The binder covers a largely helical patch on a gammaproteobacterial cytochrome c, where methionines, alanines and glycines lie among lysines and threonines. The binder itself is a 78-residue miniprotein that lays two helices across this surface.

Target sequence: MKNVMSTLAVSTLLLASSSAFAGDAAAGKTKYAMCGGCHGSNGVSASPTYPSLAGKDAGFIKAELEKFRSGARDNATMKAMSAGLSDADIDNLAAYVATLKP

Starting binder: DEEELEELFDEFRAMLRSIFDFYRAMQKYVLREFRRKPGESLREFRRLRLENQQIFIRSLRSVLRDFYRELRELRRRQ

Predicted starting complex, target first:
């Protein structure tokens, strides 16, 4: 008879390490309706004035929105756009934009 | 069918509400910044207000276009 070490306990611990939940992409889609006027409804901008957002990850979008909201990144229009966004709004927008493909 | 149509209209209404709330917040912000900065240019204030209005109009047009496209697609499926 072979001895079996406590491998079952290790497996149980791995199941408990689920990743943190990101924002709500469905709520983000609704909030994105205003963003699409400049950045495109699919995240692909029709104007060189406004960057496309498709292909950006959620961390990038969150960081940039936070910079605009705080004023750390200077752009009068994006500061106005971001001024009323809650932390939840930013998380939700980031989650939605991360689903957009170029 | 009827449930899918109801969901589409609910989404459209939520997007319209979001656009209006956004626009109101943007105009409020621009007014606050103009009042906070003594000597700030009236020309710059008016430019930003007009730009916010143009963004608002573009966003409404975009959502309406997408809504009619989705509605047509849903009707094709019965």
């Amino acid at each position: 008879m072979k001895n079996v070490m406590s491998t079952l306990a290790v497996s149980t611990l791995l199941l408990a390490s689920s990743s943190a939940f990101a924002g709500d992409a469905a709520a983000g889609k609704t909030k994105y309706a205003m963003c699409g006027g400049c950045h495109g409804s699919n995240g692909v901008s029709a104007s060189p004035t406004y960057p496309s957002l498709a292909g950006k990850d959620a961390g990038f979008i969150k960081a940039e929105l936070e910079k605009f909201r705080s004023g750390a990144r200077d752009n009068a229009t994006m500061k106005a756009m971001s001024a009323g966004l809650s932390d939840a709004d930013i998380d939700n927008l980031a989650a939605y934009v991360a689903t957009l493909k170029p | 069918d009827e449930e899918e149509l109801e969901e589409l209209f609910d989404e459209f209404r939520a997007m319209l509400r979001s656009i209006f709330d956004f626009y109101r917040a943007m105009q409020k912000y621009v007014l606050r910044e103009f009042r906070r900065k003594p000597g700030e240019s009236l020309r710059e204030f008016r430019r930003l207000r007009l730009e916010n209005q143009q963004i608002f109009i573009r966003s409404l047009r975009s959502v309406l276009r997408d809504f009619y496209r989705e509605l047509r697609e849903l009707r094709r499926r019965q």

At the outset, the binder's first helix rests against the target's K29 to M34 and K79 to L85 stretches, while its second reaches target residues including M34, G37, C38 and T77. All structures and outcomes here are computed rather than measured, so real binding may differ.

## Step 1: Positions 22 and 55

The variant with F to M at position 22 and I to V at position 55 is predicted to bind more strongly than the starting design. On the first helix, M22 keeps the ring's contacts with the target's K31, M34 and M81 but lets go of L85. On the second, V55 still meets the target's C38, and neighbouring F56 now settles against the target's M34. Slimmer side chains may let the helices sit more snugly. Both edits carry forward.

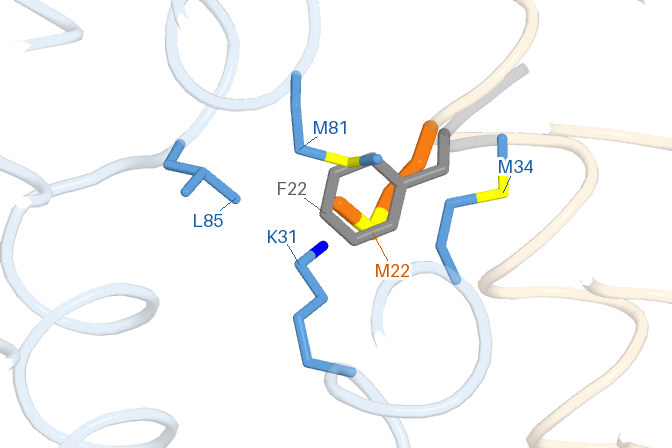
F to M at position 22, with the old side chain gray, the new one orange, and target residues K31, M34, M81 and L85 blue. The close-ups each come from a single predicted structure, whose polar contacts are dashed; some don't hold up in repeat predictions, and the text doesn't count them.

## Step 2: Positions 19, 22, 26 and 29

Incorporating I to Y at position 19, M to V at 22, M to I at 26 and Y to L at 29 is expected to reduce affinity sharply. The original residues form a hydrophobic stripe over the target's A33, M34, A80 and M81. The variant cannot be placed reliably, so disrupted packing is only a plausible cause. The step 1 design stays.

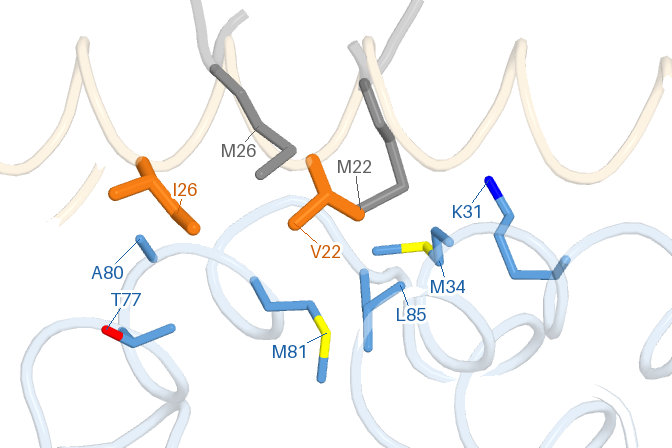
M to V at position 22 and M to I at 26, near target residues M34, A80 and M81.

## Step 3: Positions 11, 14, 55 and 56

Introducing E to Q at position 11, A to V at 14, V to L at 55 and F to H at 56 greatly lowers predicted affinity, and no dependable complex emerges. Glutamine lacks the charge that pairs E11 with the target's K29, and histidine is more polar than the ring lying on the target's M34. Either could contribute. The edits are dropped.

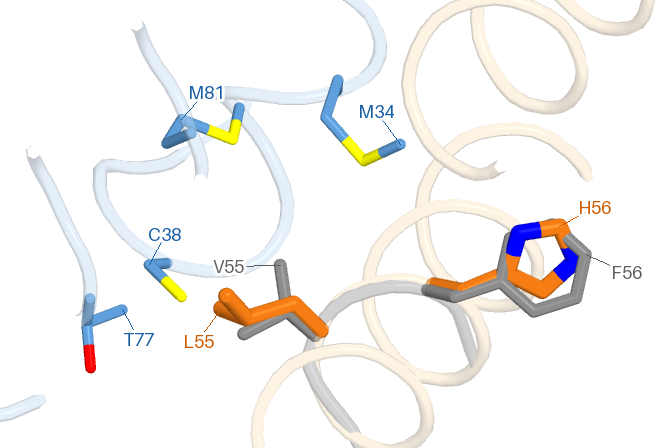
V to L at position 55 and F to H at 56, near target residues M34, C38, T77 and M81.

## Step 4: Positions 18 and 29

With S to K at position 18 and Y to W at 29, modelled binding is severely impaired. In the best design so far, S18 hydrogen bonds to the backbone of the target's T30, and Y29 lies across the target's K79, A80 and A83. Larger replacements may not fit, though the variant's position is too uncertain to tell. Neither is kept.

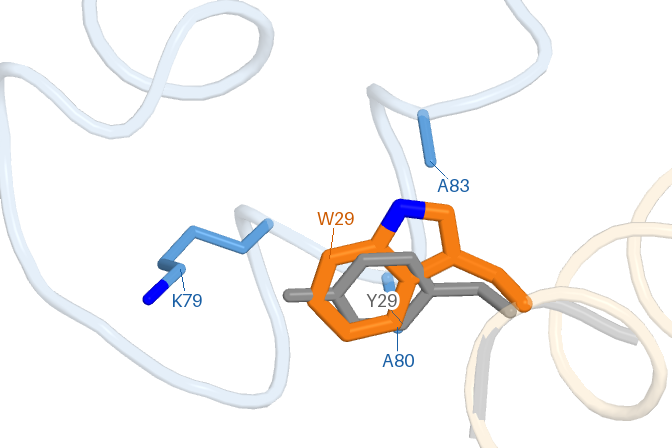
Y to W at position 29, laid onto the earlier design's pose beside target residues K79, A80 and A83.

## Step 5: Positions 14 and 22

The variant with A to T at position 14 and M to F at 22 seems, by prediction, to bind less strongly than the best design so far, and is set aside. T14 presses on the target's T30 and F22 regains the target's L85, but the binder's V63 leaves the target's A33. Like step 1, this hints that methionine suits position 22, although neither step isolates it.

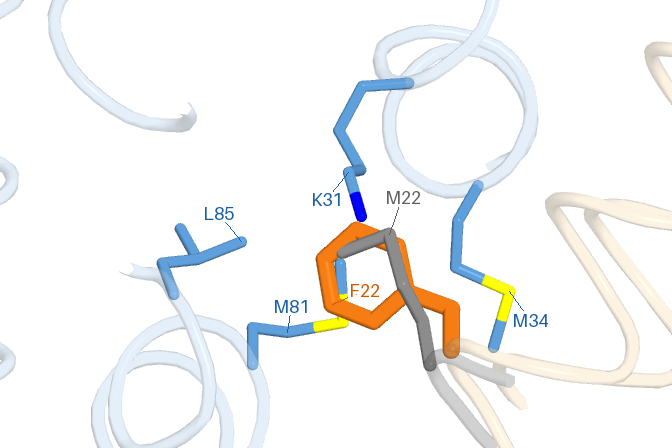
M to F at position 22, among target residues K31, M34, M81 and L85.

## Step 6: Positions 19, 26, 29 and 58

Combining I to V at position 19, M to Y at 26, Y to L at 29 and R to M at 58 is predicted to cut affinity steeply. L29 reaches the target's A83 but no longer K79 or A80, and M58 gives up arginine's hydrogen bond to the target's Y50. The binder's M22 and F56 also part from the target's M81 and M34, respectively, which suggests a loosened core. The set is discarded.

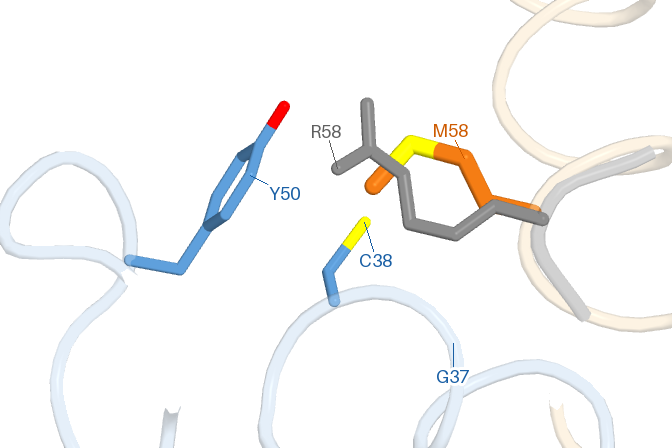
R to M at position 58, beside target residues G37, C38 and Y50.

## Step 7: Positions 19 and 23

Introducing I to T at position 19 and Y to F at 23 keeps computed affinity about level. T19 loses the target's A33 but holds M34, which either ring at position 23 only grazes. A smaller, more polar residue appears tolerable at 19, at least in this pairing. With no gain, the step 1 design remains.

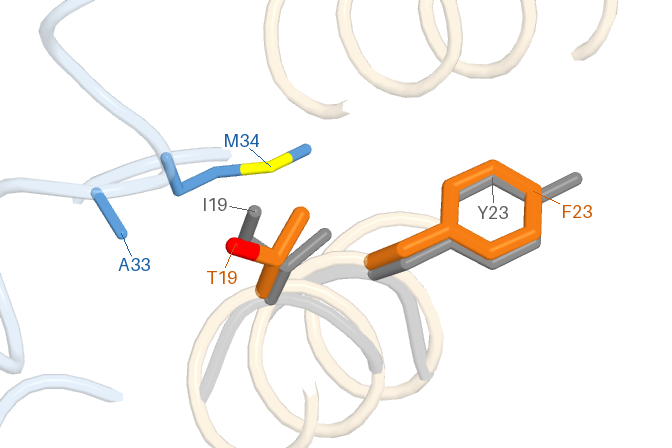
I to T at position 19 and Y to F at 23, near target residues A33 and M34.

## Step 8: Positions 25, 58, 59 and 76

With A to K at position 25, R to M at 58, S to A at 59 and R to A at 76, predicted binding improves. M58 keeps arginine's packing against the target's G37, C38 and Y50, without the hydrogen bond to Y50. A59 likewise stays against the target's M34, without serine's bond to its backbone. The binder's K25 only brushes the target's G84, and binder position 76 makes no lasting contact before or after.

Burying polar groups costs them their surrounding water, so nonpolar residues at 58 and 59 may offer similar packing more cheaply, though no single edit can take the credit. All four carry forward in the new best design so far.

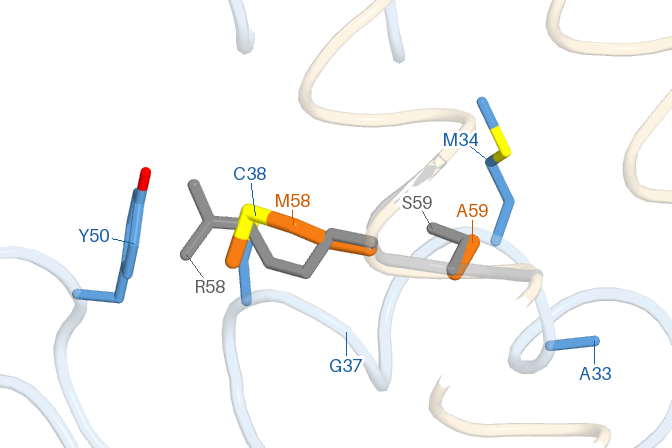
R to M at position 58 and S to A at 59, against target residues M34, G37, C38 and Y50.

## Step 9: Positions 11, 19, 21 and 22

The variant with E to Y at position 11, I to M at 19, D to R at 21 and M to F at 22 is predicted to bind far less strongly than the step 8 design, which stays. It has no trustworthy bound structure. Possible causes include removing the salt bridge to the target's K29, putting positive charge near its K31 and altering the packing over its M34.

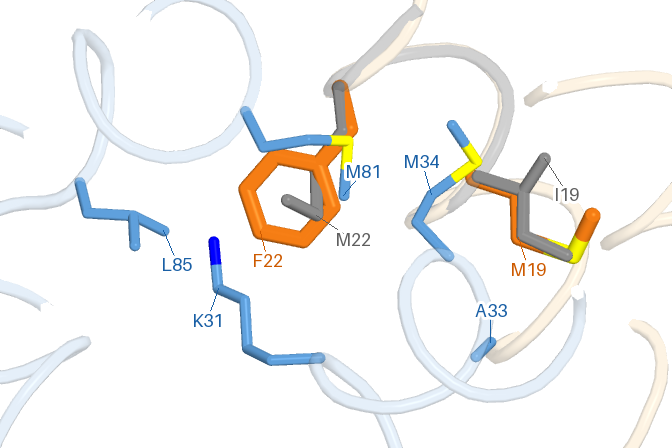
M to F at position 22 and I to M at 19, near target residues K31, A33, M34 and M81.

## Step 10: Positions 19 and 55

Incorporating I to F at position 19 and V to T at 55 is expected to weaken binding greatly, leaving the binder's placement unresolved. A ring may crowd the target's A33 and M34, where isoleucine fits, while threonine brings a hydroxyl to a nonpolar contact with the target's C38. Both edits are dropped.

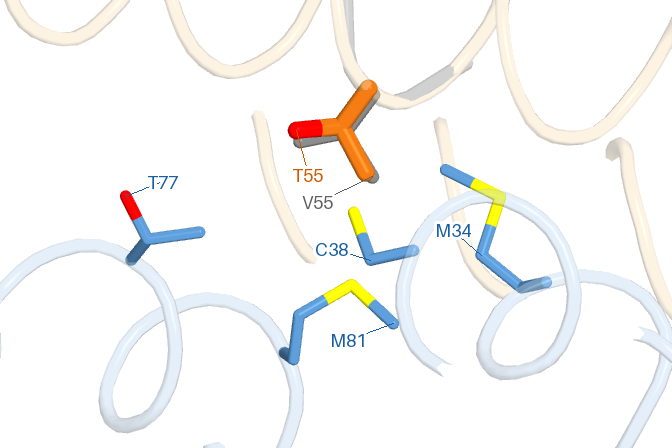
V to T at position 55, near target residues M34, C38, T77 and M81.

## Step 11: Positions 1 and 48

Introducing D to S at position 1 and L to R at 48 leaves predicted affinity roughly unchanged, and neither is adopted. Position 1 has no stable contact, and either residue at 48 merely skims the target's A76. The binder's E51 loses its hydrogen bond to the target's T77, and V55 its contact with the target's C38, suggesting that neither interaction is essential.

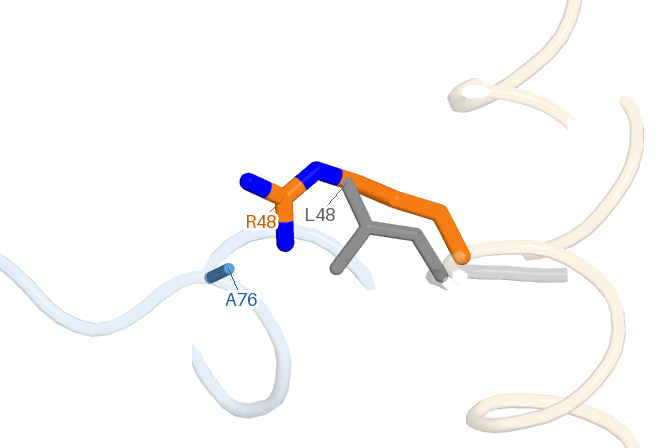
L to R at position 48, beside the target's A76.

## Step 12: Positions 15, 21, 26 and 48

Under M to L at position 15, D to W at 21, M to V at 26 and L to V at 48, computed binding is badly impaired. L15 keeps the target's A33 but loses K29, V26 still meets the target's A80 and M81, and V48 falls out of reach. The binder's W21, Y23 and V55 gain contacts with the target's K31, M34 and M81, respectively, yet its M22 and V63 slip off the target's M81 and A33. The new contacts apparently cannot make up for the disturbed fit, and the edits are left behind.

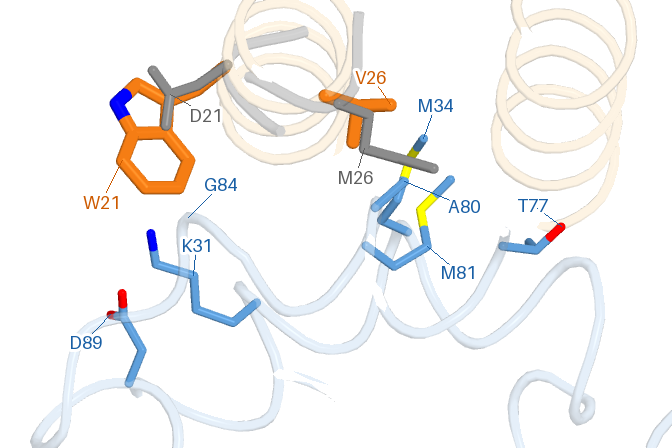
M to V at position 26 and D to W at 21, near target residues K31, A80 and M81.

## Step 13: Positions 48 and 53

The variant with L to R at position 48 and Q to R at 53 is modelled to bind about as strongly as the best design so far, which is retained. R48 hardly reaches the target's A76, and position 53 stays clear of the interface, probably explaining the indifference. The binder's K25 comes near the target's similarly charged K31 without evident cost.

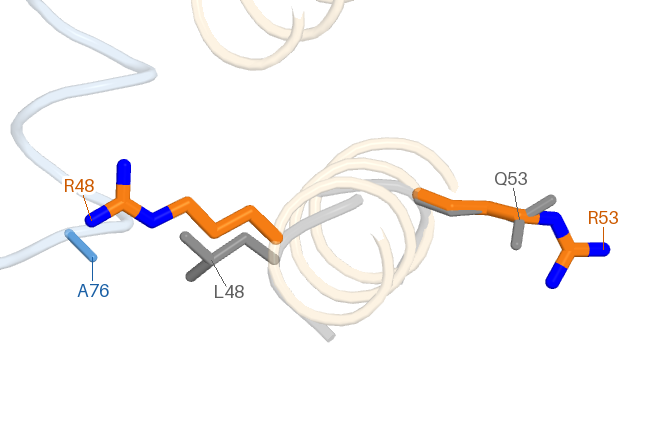
L to R at position 48 and Q to R at 53, with the target's A76.

## Step 14: Positions 15, 19, 23 and 29

Combining M to E at position 15, I to L at 19, Y to F at 23 and Y to D at 29 is predicted to reduce affinity drastically. No reliable arrangement is found, but the acids are reasonable suspects, since they replace side chains that cover the target's nonpolar A33, A80 and A83. Nearby target lysines K29 and K79 do not seem to rescue them. Nothing carries forward.

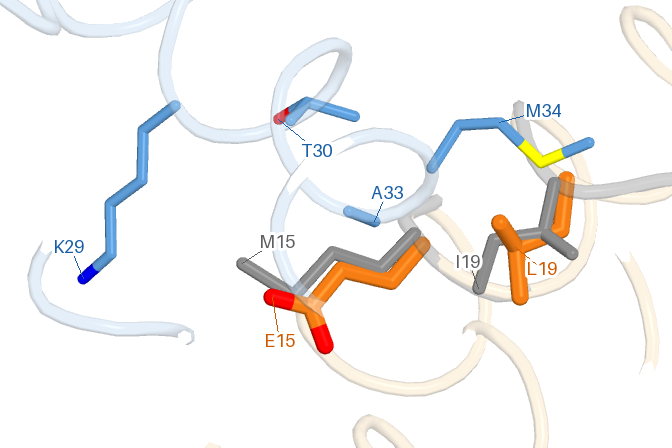
M to E at position 15 and I to L at 19, near target residues K29, T30, A33 and M34.

## Step 15: Positions 11 and 56

Introducing E to V at position 11 and F to I at 56 lowers expected affinity, so both are rejected. The salt bridge to the target's K29 disappears, and I56 scarcely reaches the target's M34, where the ring packed. V55 also leaves the target's C38, but step 11 tolerates that, making the first two losses likelier causes.

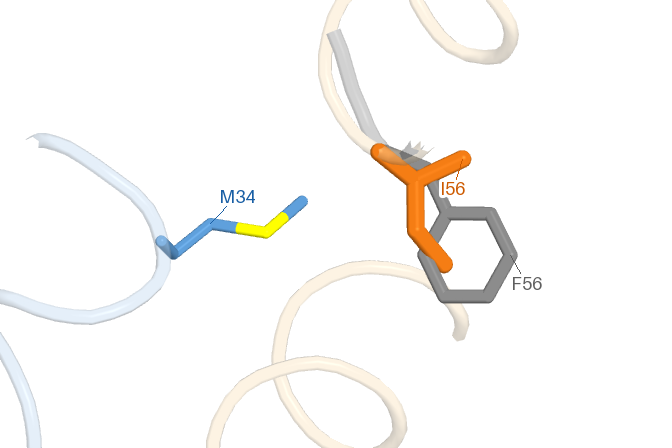
F to I at position 56, beside the target's M34.

## Step 16: Positions 11, 56, 58 and 66

With E to K at position 11, F to D at 56, M to Q at 58 and D to E at 66, predicted binding suffers heavily. Without a credible complex, the reasons are inferred: K11 could repel the target's K29, while D56 and Q58 bring polar groups to the target's M34 and Y50. E66 also lengthens the side chain that hydrogen bonds to the target's S41. None is kept.

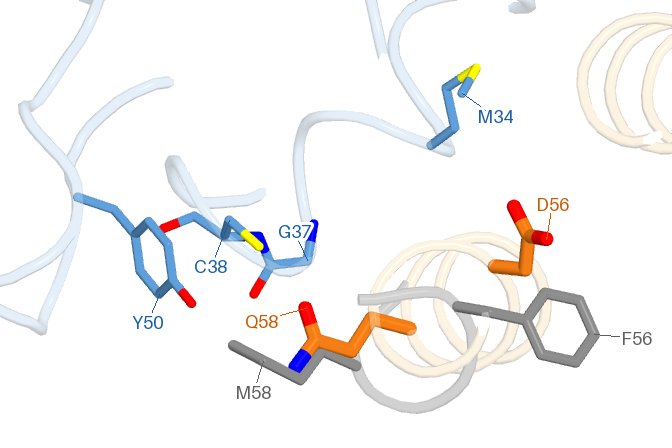
M to Q at position 58 and F to D at 56, near target residues M34, G37, C38 and Y50.

## Step 17: Positions 14, 15, 59 and 66

The variant with A to S at position 14, M to A at 15, A to H at 59 and D to S at 66 is expected to bind much less strongly and is discarded. Its contacts cannot be established. Histidine may be too bulky where alanine tucks against the target's M34, while shorter residues at 15 and 66 may fall short of the target's K29, A33 and S41.

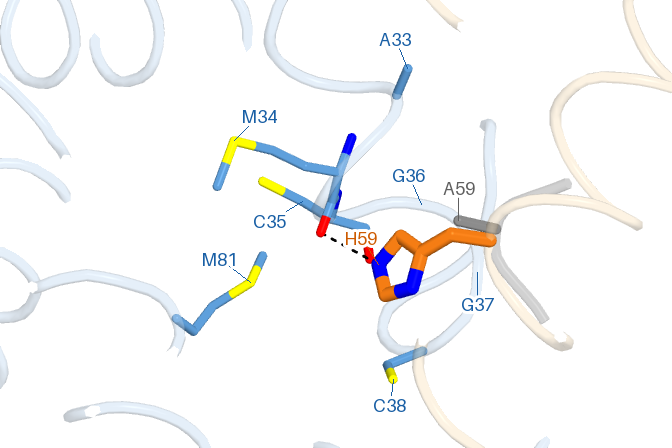
A to H at position 59, near target residues A33, M34, G37 and C38.

## Step 18: Positions 26, 30, 55 and 58

Incorporating M to L at position 26, V to W at 30, V to Y at 55 and M to Y at 58 is predicted to reduce affinity greatly. L26 keeps the target's A80 and M81, W30 covers the target's A76 and A80, and Y55 extends beyond the target's C38 to Y50, T77 and M81. However, Y58 retains only the target's G37, and the binder's M22, Y29 and E51 lose their links to the target's M81, K79 and T77, respectively. The large rings probably displace existing packing, and the edits are dropped.

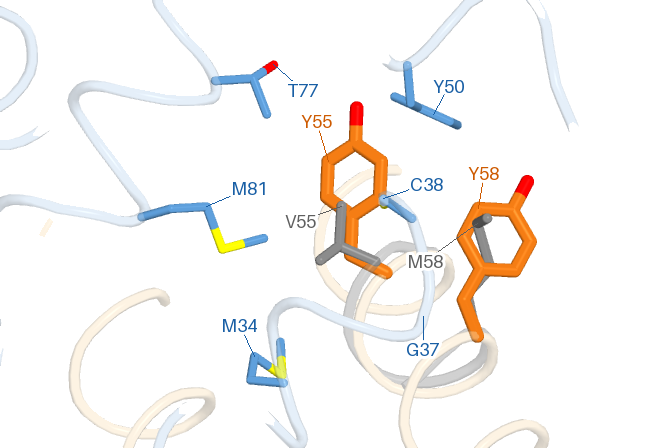
V to Y at position 55 and M to Y at 58, among target residues G37, C38, Y50, T77 and M81.

## The resulting design

The best design overall comes from step 8 and is predicted to bind more strongly than the start, in a confidently modelled complex. Its new residues are M22, K25, V55, M58, A59 and A76.

Final binder: DEEELEELFDEFRAMLRSIFDMYRKMQKYVLREFRRKPGESLREFRRLRLENQQVFIMALRSVLRDFYRELRELRARQ

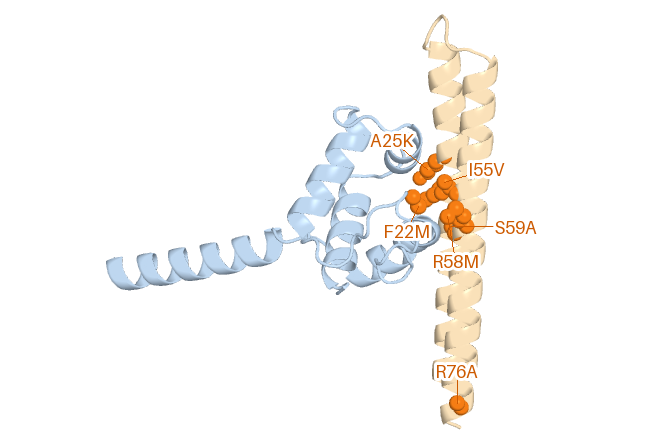
The final complex, with the target pale blue, the binder pale orange and side chains that differ from the start as orange spheres.

The predictions favor a closely fitted, nonpolar face around the target's M34 and M81. On the binder's first helix, that means flexible methionines at 15, 22 and 26, a moderately sized residue such as isoleucine at 19, and tyrosine at 29. On the second, it means compact valine at 55, phenylalanine at 56, methionine at 58 and little alanine at 59. At the rim, the favored design keeps E11 paired with the target's K29 and D66 with its S41, while binder positions 1, 48 and 53 appear forgiving.

Because edits always arrive in groups, these preferences are inferences. Taken together, the predictions favor keeping the acid at binder position 11, keeping acids away from 15, 29 and 56, and avoiding bulky rings at 19, 55 and 59, even when a ring reaches more of the target.